User: The target is the molybdopterin synthase sulfur carrier subunit from Rhodopirellula sp.

Target sequence: MIIEVLLFAAARELTGREAVQVEVEVSTPRQHGTAGTDISASGEGESAGEESAACVRASCIRQALMQQCPELQPLLPSCRIAVDCEYVGPDARVRPGAEVALIPPVSGG

Starting nanobody, numbered sequentially: QVQLQESGGGLVQAGGSLRLSCAASGNTERLYDLGWYRQAPGKEREFVAAINRRKYPIYADSVKGRFTISRDNAKNTVYLQMNSLKPEDTAVYYCASLTPDYWGQGTQVTVSS

In silico complex, binder last:
Amino acid sequence: MIIEVLLFAAARELTGREAVQVEVEVSTPRQHGTAGTDISASGEGESAGEESAACVRASCIRQALMQQCPELQPLLPSCRIAVDCEYVGPDARVRPGAEVALIPPVSGG
Amino acid sequence: QVQLQESGGGLVQAGGSLRLSCAASGNTERLYDLGWYRQAPGKEREFVAAINRRKYPIYADSVKGRFTISRDNAKNTVYLQMNSLKPEDTAVYYCASLTPDYWGQGTQVTVSS
Repeated sequence: MIIEVLLFAAARELTGREAVQVEVEVSTPRQHGTAGTDISASGEGESAGEESAACVRASCIRQALMQQCPELQPLLPSCRIAVDCEYVGPDARVRPGAEVALIPPVSGG
Repeated sequence: QVQLQESGGGLVQAGGSLRLSCAASGNTERLYDLGWYRQAPGKEREFVAAINRRKYPIYADSVKGRFTISRDNAKNTVYLQMNSLKPEDTAVYYCASLTPDYWGQGTQVTVSS
């Protein structure tokens, strides 16, 4: 999945770009026990109604930025990630089409 | 070069509203991230809000939900709508490019209780 990440302030300055695109591996849909040859088990029947199966975590976006945008490496640990204008933690789920931004420290200018 | 000029400051009662404007002139093609900082007497200057050319806003936690930043790229103008003002919002408000090359002169906002 390709995620566009908007770059603010020092992040834009370091890259010379207002946004970057990073490739992030999409989350796998099944996360149940791997044990068991349970015949009545959840063969497939996955219901992906609400939270969509095609999501990535914010930490995966940060890691993709670290790997694919080396100019950002010194800055990334101090940056926050925003999704749809809300700062998020590393476990936040990010849908395709969400607005993602990388926000470096902005205090004091 | 670029000049940033603030307007709209003044005196307002707590709970009131003000709208600040910042007009950019000159070579504005490098104005990617524009925003507002503020400095109260005896305090360090602090970030308030910023908005990029794609109109994506960011806010300091202290003003989120009360302030709204917006931008008119055709006029090279950024706006800060300040609602539910508190005495703690009293400060000189500066328009700035987040790239550190350009600052306005500041406009005073005073919130009386």

Model: All structures and outcomes here are computed rather than measured, with changes in binding reflecting how a predictive model rates each variant's interface.

User: The first round edits the binder's Asp33 to Glu, in CDR1. What happens?

Model: Predicted affinity is higher, and this design becomes the parent. Like Asp, Glu33 rests against the target's Phe8, hydrogen-bonds to the backbone of Ala9 and forms a salt bridge with Arg12. Elsewhere, the binder's Trp103 loses contact with the target's Gly109. The longer side chain may reach its partners more comfortably, though the contacts alone don't explain the gain.

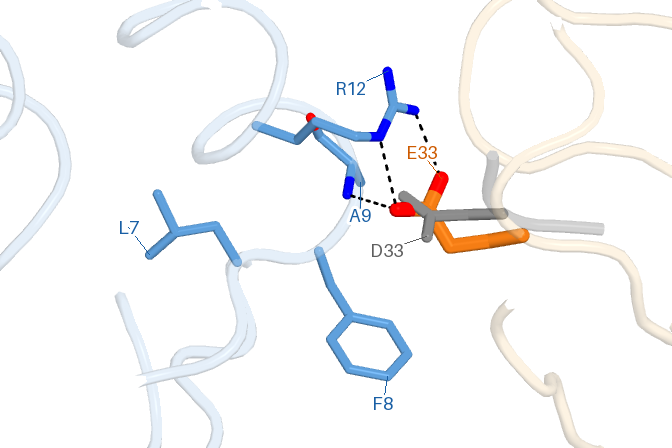
Asp33 to Glu near the target's Phe8, Ala9 and Arg12, with the old side chain gray, the new one orange and target residues blue. The close-ups each come from a single predicted structure, whose polar contacts are dashed; only those that persist from model to model count as bonds in the text.

User: What about its CDR1 neighbor, Tyr32 to His?

Model: The prediction is about level, so the parent stays. Tyr32 lies against the target's Arg12 and Glu18, while the smaller His ring keeps only Arg12. This suggests that the contact with Glu18 contributes little.

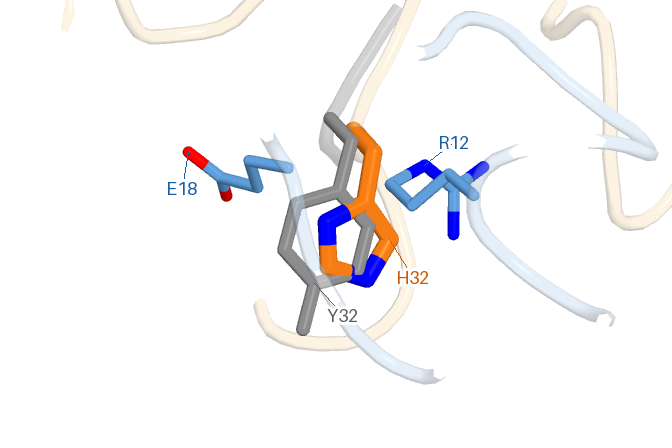
Tyr32 to His, with the target's Arg12 and Glu18.

User: In CDR2, how does Tyr56 to Phe fare?

Model: It comes out ahead in the prediction and is carried forward with Glu33. Both rings sit against the target's Leu6, Phe8, Ala82, Cys85, Glu99 and Ala101. Removing the hydroxyl gives up a hydrogen bond to the Cys85 backbone. Burying a polar group means stripping away its water, and in this largely nonpolar patch the bond may not repay that cost.

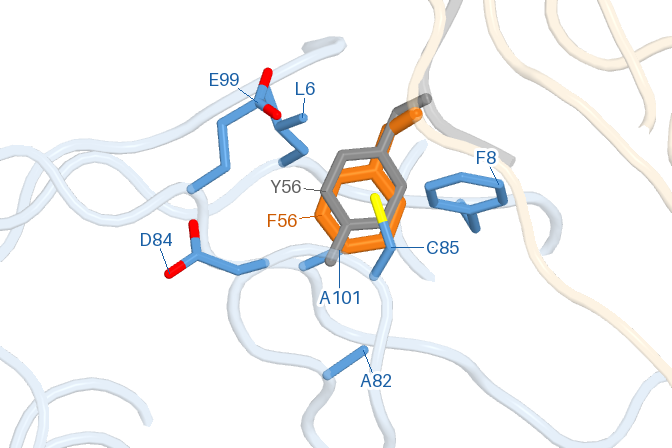
Tyr56 to Phe among the target's Leu6, Phe8, Ala82, Cys85, Glu99 and Ala101.

User: And Arg54 to Met, in the same loop?

Model: That edit is predicted to diminish binding, so Arg stays. Arg54 lies along the target's Leu6 and forms a salt bridge with Glu4 on the same strand. Met preserves the Leu6 contact and picks up Glu18, but it is uncharged. Losing the salt bridge is the likely cost.

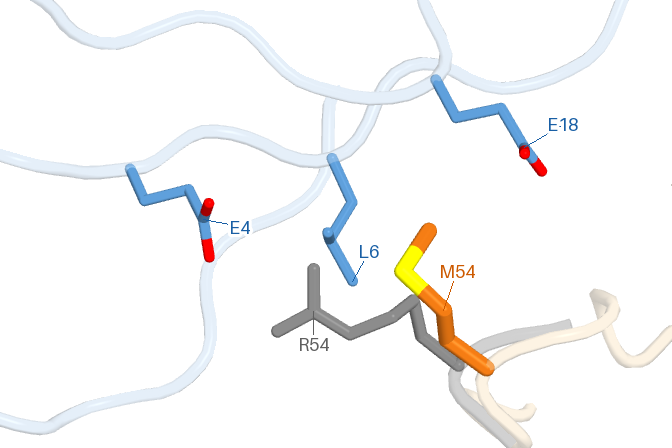
Arg54 to Met, with the target's Glu4, Leu6 and Glu18.

User: What does Glu33 to Ile do?

Model: Predicted affinity is far lower, and the edit is dropped. The variant cannot be placed reliably on the target, so its contacts are unknown. Ile can supply neither Glu's salt bridge to the target's Arg12 nor its hydrogen bond to the Ala9 backbone, which suggests these polar links anchor CDR1.

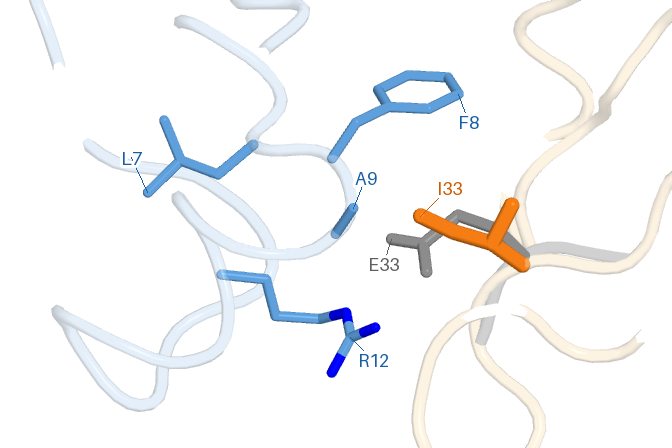
Glu33 to Ile, overlaid on the parent's pose near the target's Phe8, Ala9 and Arg12.

User: How does Pro57 to Ala, in CDR2, compare?

Model: It is superior by the score, giving a new parent with Glu33, Phe56 and Ala57. Pro presses against the target's Cys85, whereas Ala only grazes it, so added contact is not the explanation. Proline restricts the backbone, and replacing it may let the flanking binder residues, Phe56 and Ile58, settle better.

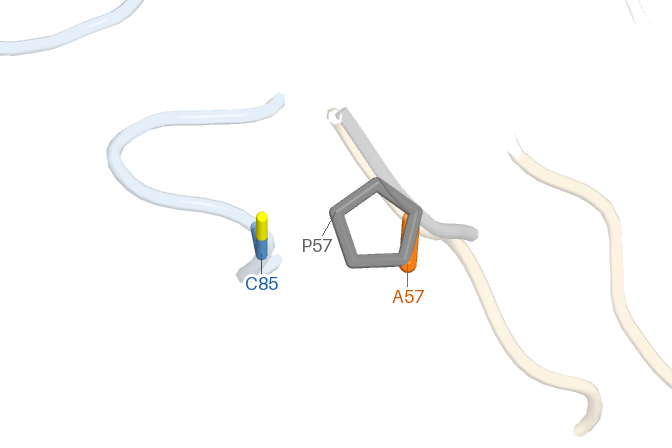
Pro57 to Ala beside the target's Cys85.

User: What happens with Phe56 to Met?

Model: It comes out far behind in the prediction, and Phe is retained. Met touches every target residue that Phe does and adds Val100, so the list of partners doesn't account for the drop. Perhaps a flat, rigid ring fills the space around the target's Leu6, Phe8 and Ala101 in a way that a flexible chain cannot.

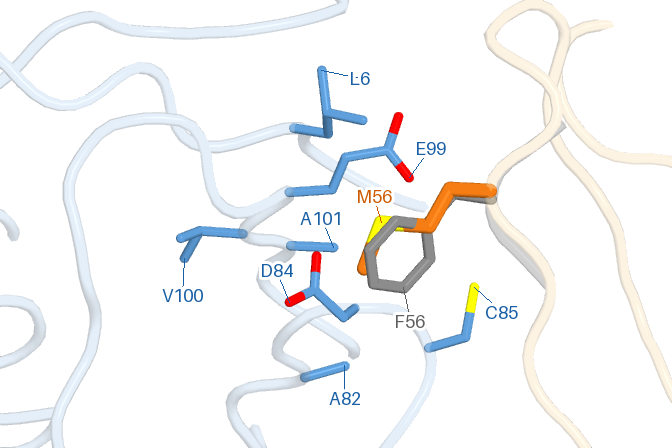
Phe56 to Met among the target's Leu6, Ala82, Cys85, Glu99, Val100 and Ala101.

User: And Phe56 to Lys?

Model: This is predicted to diminish binding sharply, with no dependable placement for the variant, so the parent stands. The target's Glu99 might look like a partner for Lys, but most of the ring's surroundings are nonpolar. Removing the ring and bringing a charge into that patch probably both hurt.

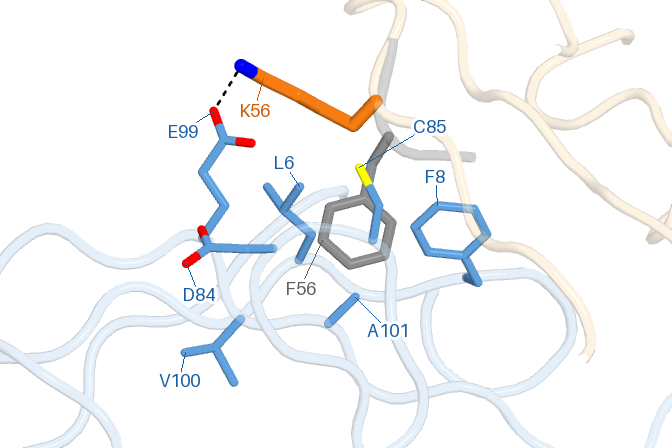
Phe56 to Lys, with the target's Leu6, Phe8, Cys85, Glu99 and Ala101.

User: Farther along CDR2, what about Ile58 to Glu?

Model: It is far inferior by the score and is set aside. In the parent, Ile58 nestles against the target's Phe8, Tyr87 and Ile103. The Glu variant yields no trustworthy bound arrangement. A carboxylate prefers water or polar partners, so it is presumably a poor substitute within this hydrophobic cluster.

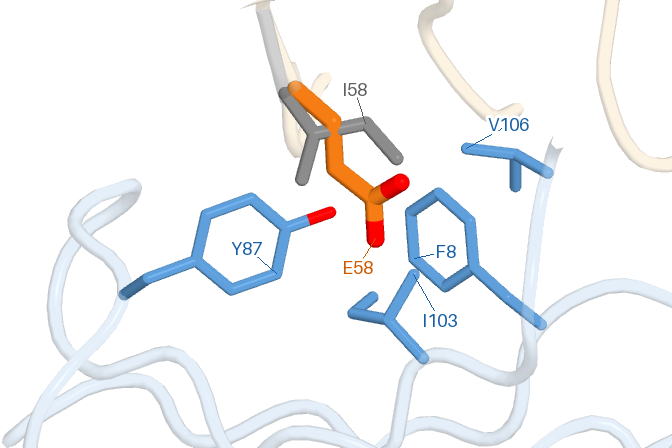
Ile58 to Glu, superimposed on the parent's pose near the target's Phe8, Tyr87, Ile103 and Val106.

User: How does Lys55 to Leu, also in CDR2, turn out?

Model: Predicted affinity is essentially unchanged, and Lys stays. Lys55 only brushes the target's Cys85, and Leu makes no consistent contact. Although it sits between the binder's Arg54 and Phe56, this side chain seems to lie mostly outside the interface.

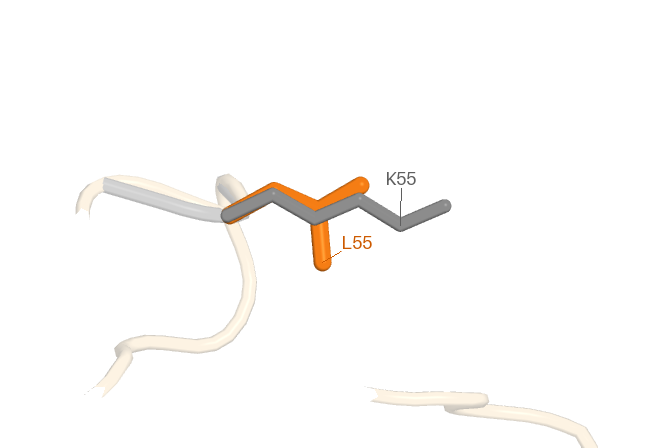
Lys55 to Leu, with no target residue close enough to be drawn.

User: What about Asn52 to Asp, in that same loop?

Model: Predicted affinity is far lower, so Asn is kept. Both side chains lie against the target's Phe8. The variant even gains contacts, from the binder's Tyr37 to the target's Val106 and from the binder's Lys64 to the target's Glu86, so the contacts don't explain the loss. Since Asn and Asp have nearly the same shape, the likely trouble is a negative charge beside the nonpolar ring, or the loss of the amide's ability to donate hydrogen bonds.

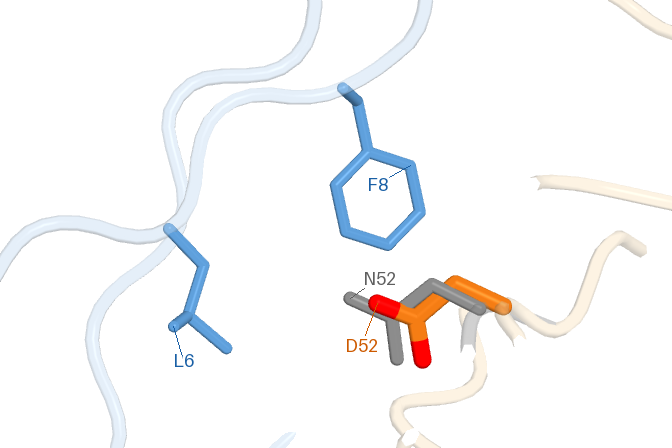
Asn52 to Asp, with the target's Leu6 and Phe8.

User: Over in CDR3, what does Thr99 to Ser do?

Model: The two are about even by the score, and the parent keeps Thr. Both touch the target's Ala9 and Glu13 and make a backbone hydrogen bond to Arg12. The side-chain hydrogen bond switches from Arg12 to Glu13. Apparently the methyl group is dispensable, and either partner on this helix suits the hydroxyl.

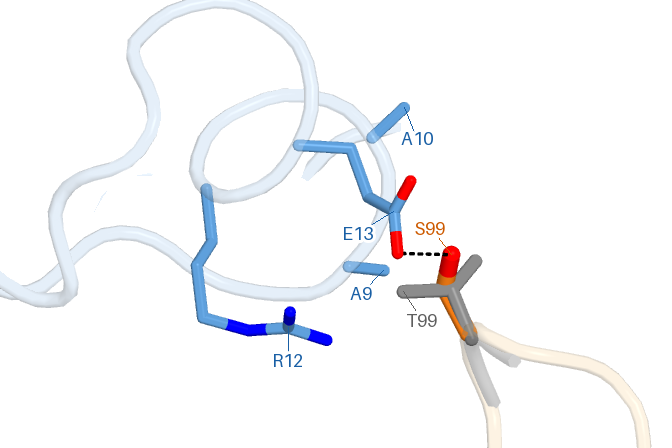
Thr99 to Ser near the target's Ala9, Ala10, Arg12 and Glu13.

User: How does Arg54 to His compare with the parent?

Model: It comes out behind in the prediction and is not kept. His loses both the salt bridge to the target's Glu4 and the contact with Leu6, leaving just a faint touch on Glu18. It is shorter than Arg and usually neutral. Together with the Met result, this points to a preference for a long, positively charged side chain.

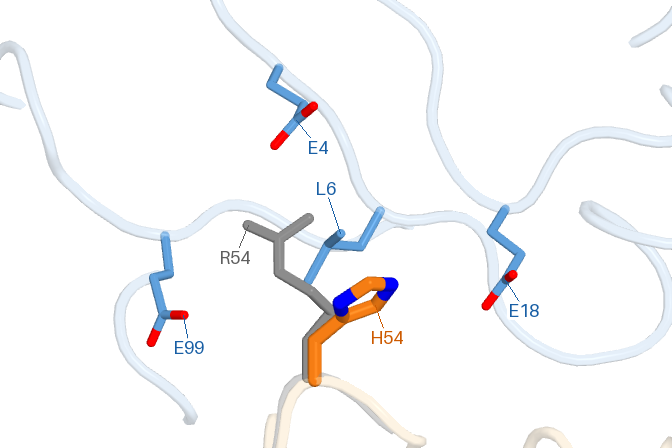
Arg54 to His, with the target's Glu4, Leu6, Glu18 and Glu99.

User: And Tyr59 to Trp, at the end of CDR2?

Model: It is inferior by the score, so Tyr remains. Tyr59 makes only glancing contact with the target's Tyr87. Trp skims Cys85 and Glu86 as well, without settling firmly against any of them. These light contacts don't explain the decline, though the larger ring might disturb the binder's own loop.

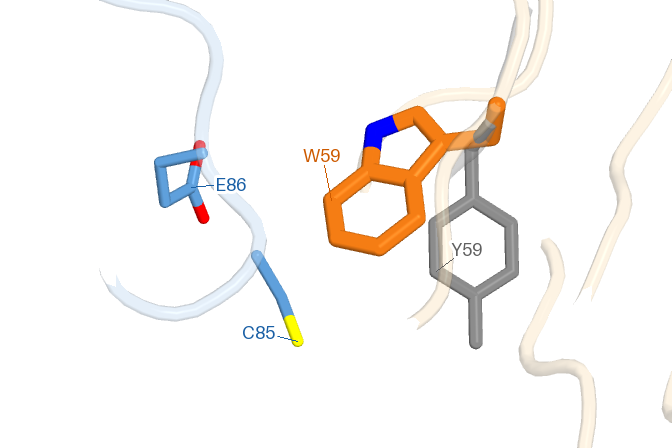
Tyr59 to Trp beside the target's Cys85 and Glu86.

User: What is the outcome of Glu33 to Tyr?

Model: It is predicted to diminish binding greatly, and Glu stays. As with Ile, no credible bound position emerges. Tyr can form hydrogen bonds, but it is bulky and has no charge to pair with the target's Arg12. Only the acidic residues tried here do well, which supports a central role for that salt bridge.

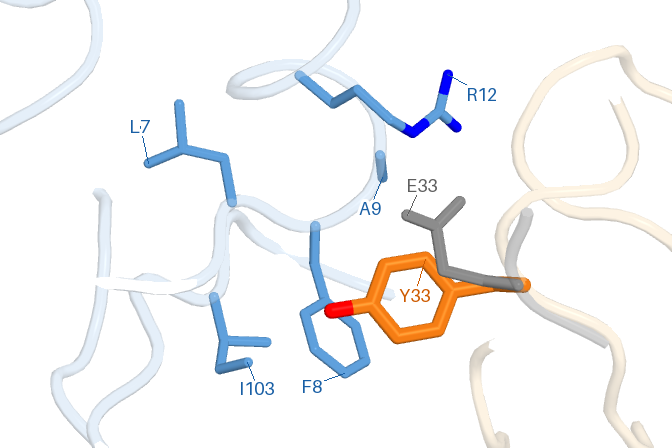
Glu33 to Tyr, laid onto the parent's pose near the target's Phe8, Ala9, Arg12 and Ile103.

User: What about Ile58 to Ala?

Model: It falls far behind in the prediction, leaving the parent unchanged. Ala loses the target's Phe8 and scarcely reaches Tyr87 and Ile103. An added contact between the binder's Lys64 and the target's Glu86 does not make up for it. Since both Glu and Ala fare badly, this position seems to need nonpolar bulk, and merely avoiding charge is not enough.

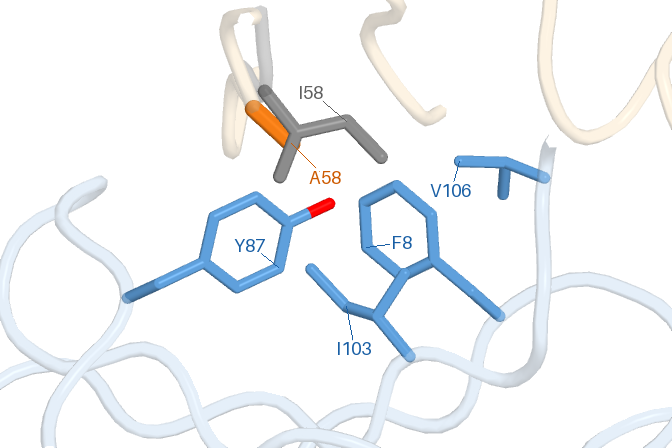
Ile58 to Ala, with the target's Phe8, Tyr87, Ile103 and Val106.

User: How does Phe56 to Leu fare?

Model: Predicted affinity is much lower, so Phe stays. Leu holds on to the target's Phe8, Cys85 and Ala101 but loses Leu6, Ala82 and Glu99. Elsewhere, the binder's Glu33 gains packing against the target's Ala9. With Met and Lys also far behind, the site appears to favor the size and flatness of an aromatic ring.

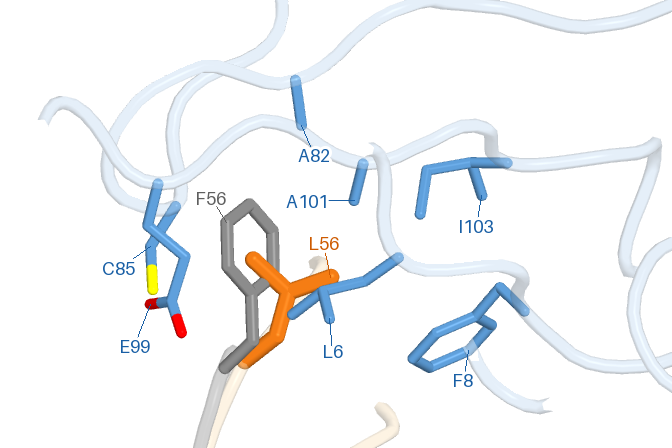
Phe56 to Leu among the target's Leu6, Phe8, Ala82, Cys85, Glu99 and Ala101.

User: And Lys55 to Phe?

Model: The prediction hardly moves, and the edit is not adopted. The slight touch on the target's Cys85 disappears, and Phe finds no lasting partner, while the binder's Lys64 gains packing on the target's Glu86. As with Leu, a hydrophobic side chain seems to add nothing when it has no surface to cover.

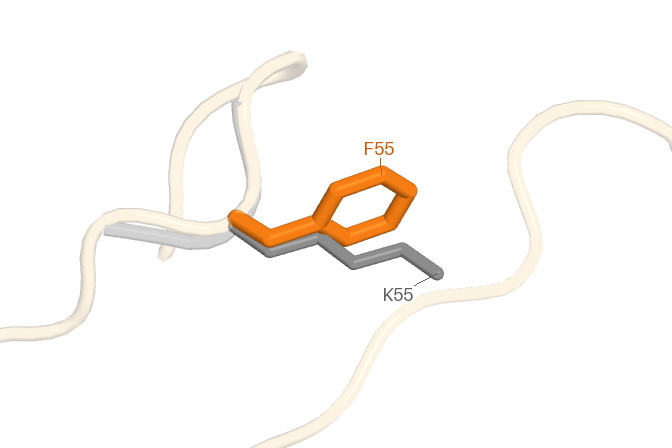
Lys55 to Phe, with no target residue near enough to be shown.

User: What does Tyr32 to Phe do?

Model: Predicted affinity is about the same, so Tyr is retained. Phe lies against the target's Arg12 and Glu18 just as Tyr does, so the hydroxyl appears unnecessary. All three rings tried here keep the Arg12 contact and perform alike.

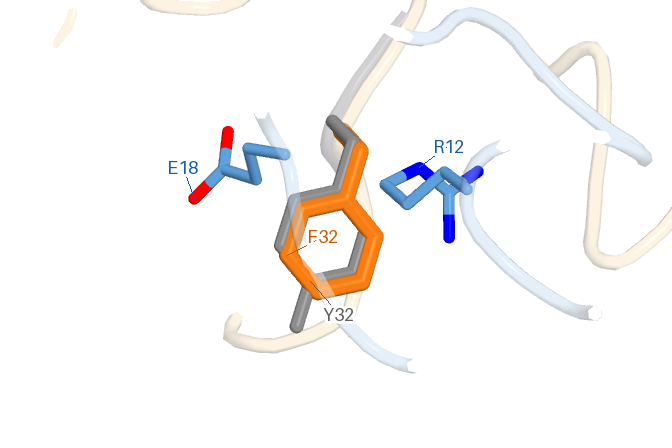
Tyr32 to Phe, with the target's Arg12 and Glu18.

User: Which design is best overall, and what does this target want from a binder?

Model: The best design carries Asp33 to Glu, Tyr56 to Phe and Pro57 to Ala. It is far superior to the start by the score, and its interface is predicted with confidence.

Its sequence: QVQLQESGGGLVQAGGSLRLSCAASGNTERLYELGWYRQAPGKEREFVAAINRRKFAIYADSVKGRFTISRDNAKNTVYLQMNSLKPEDTAVYYCASLTPDYWGQGTQVTVSS

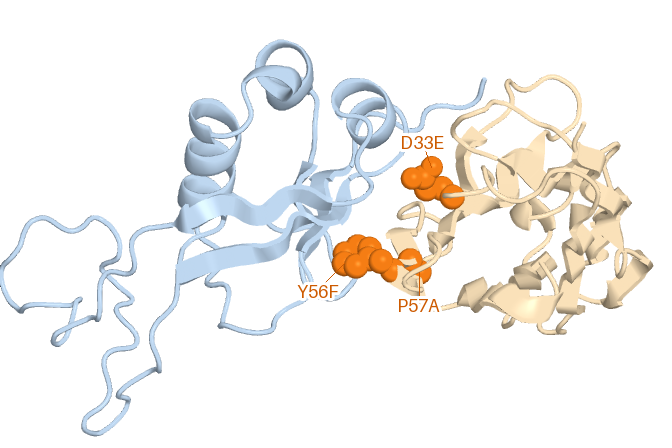
The final complex, with the target pale blue, the binder pale orange and side chains that differ from the start as orange spheres.

The predictions favor a hydrophobic center around the target's Phe8, flanked by salt bridges. Binder position 56 does best with Phe, covering the patch formed by the target's Leu6, Phe8, Ala82, Cys85 and Ala101. Position 58 favors the nonpolar bulk of Ile against the target's Phe8, Tyr87 and Ile103, and position 52 favors neutral Asn. Between the two hydrophobic residues, Ala57 is preferred to Pro.

On the flanks, the predictions favor an acid at binder position 33, preferably Glu, for the target's Arg12 and Ala9 backbone, and Arg at 54 for the target's Glu4. Positions 32, 55 and 99 tolerate the edits tried, without gain. The predictions argue against added charge at 52, 56 or 58, a nonaromatic residue at 56, shrinking 58, enlarging Tyr59 to Trp, and giving up the salt bridge at 33 or 54.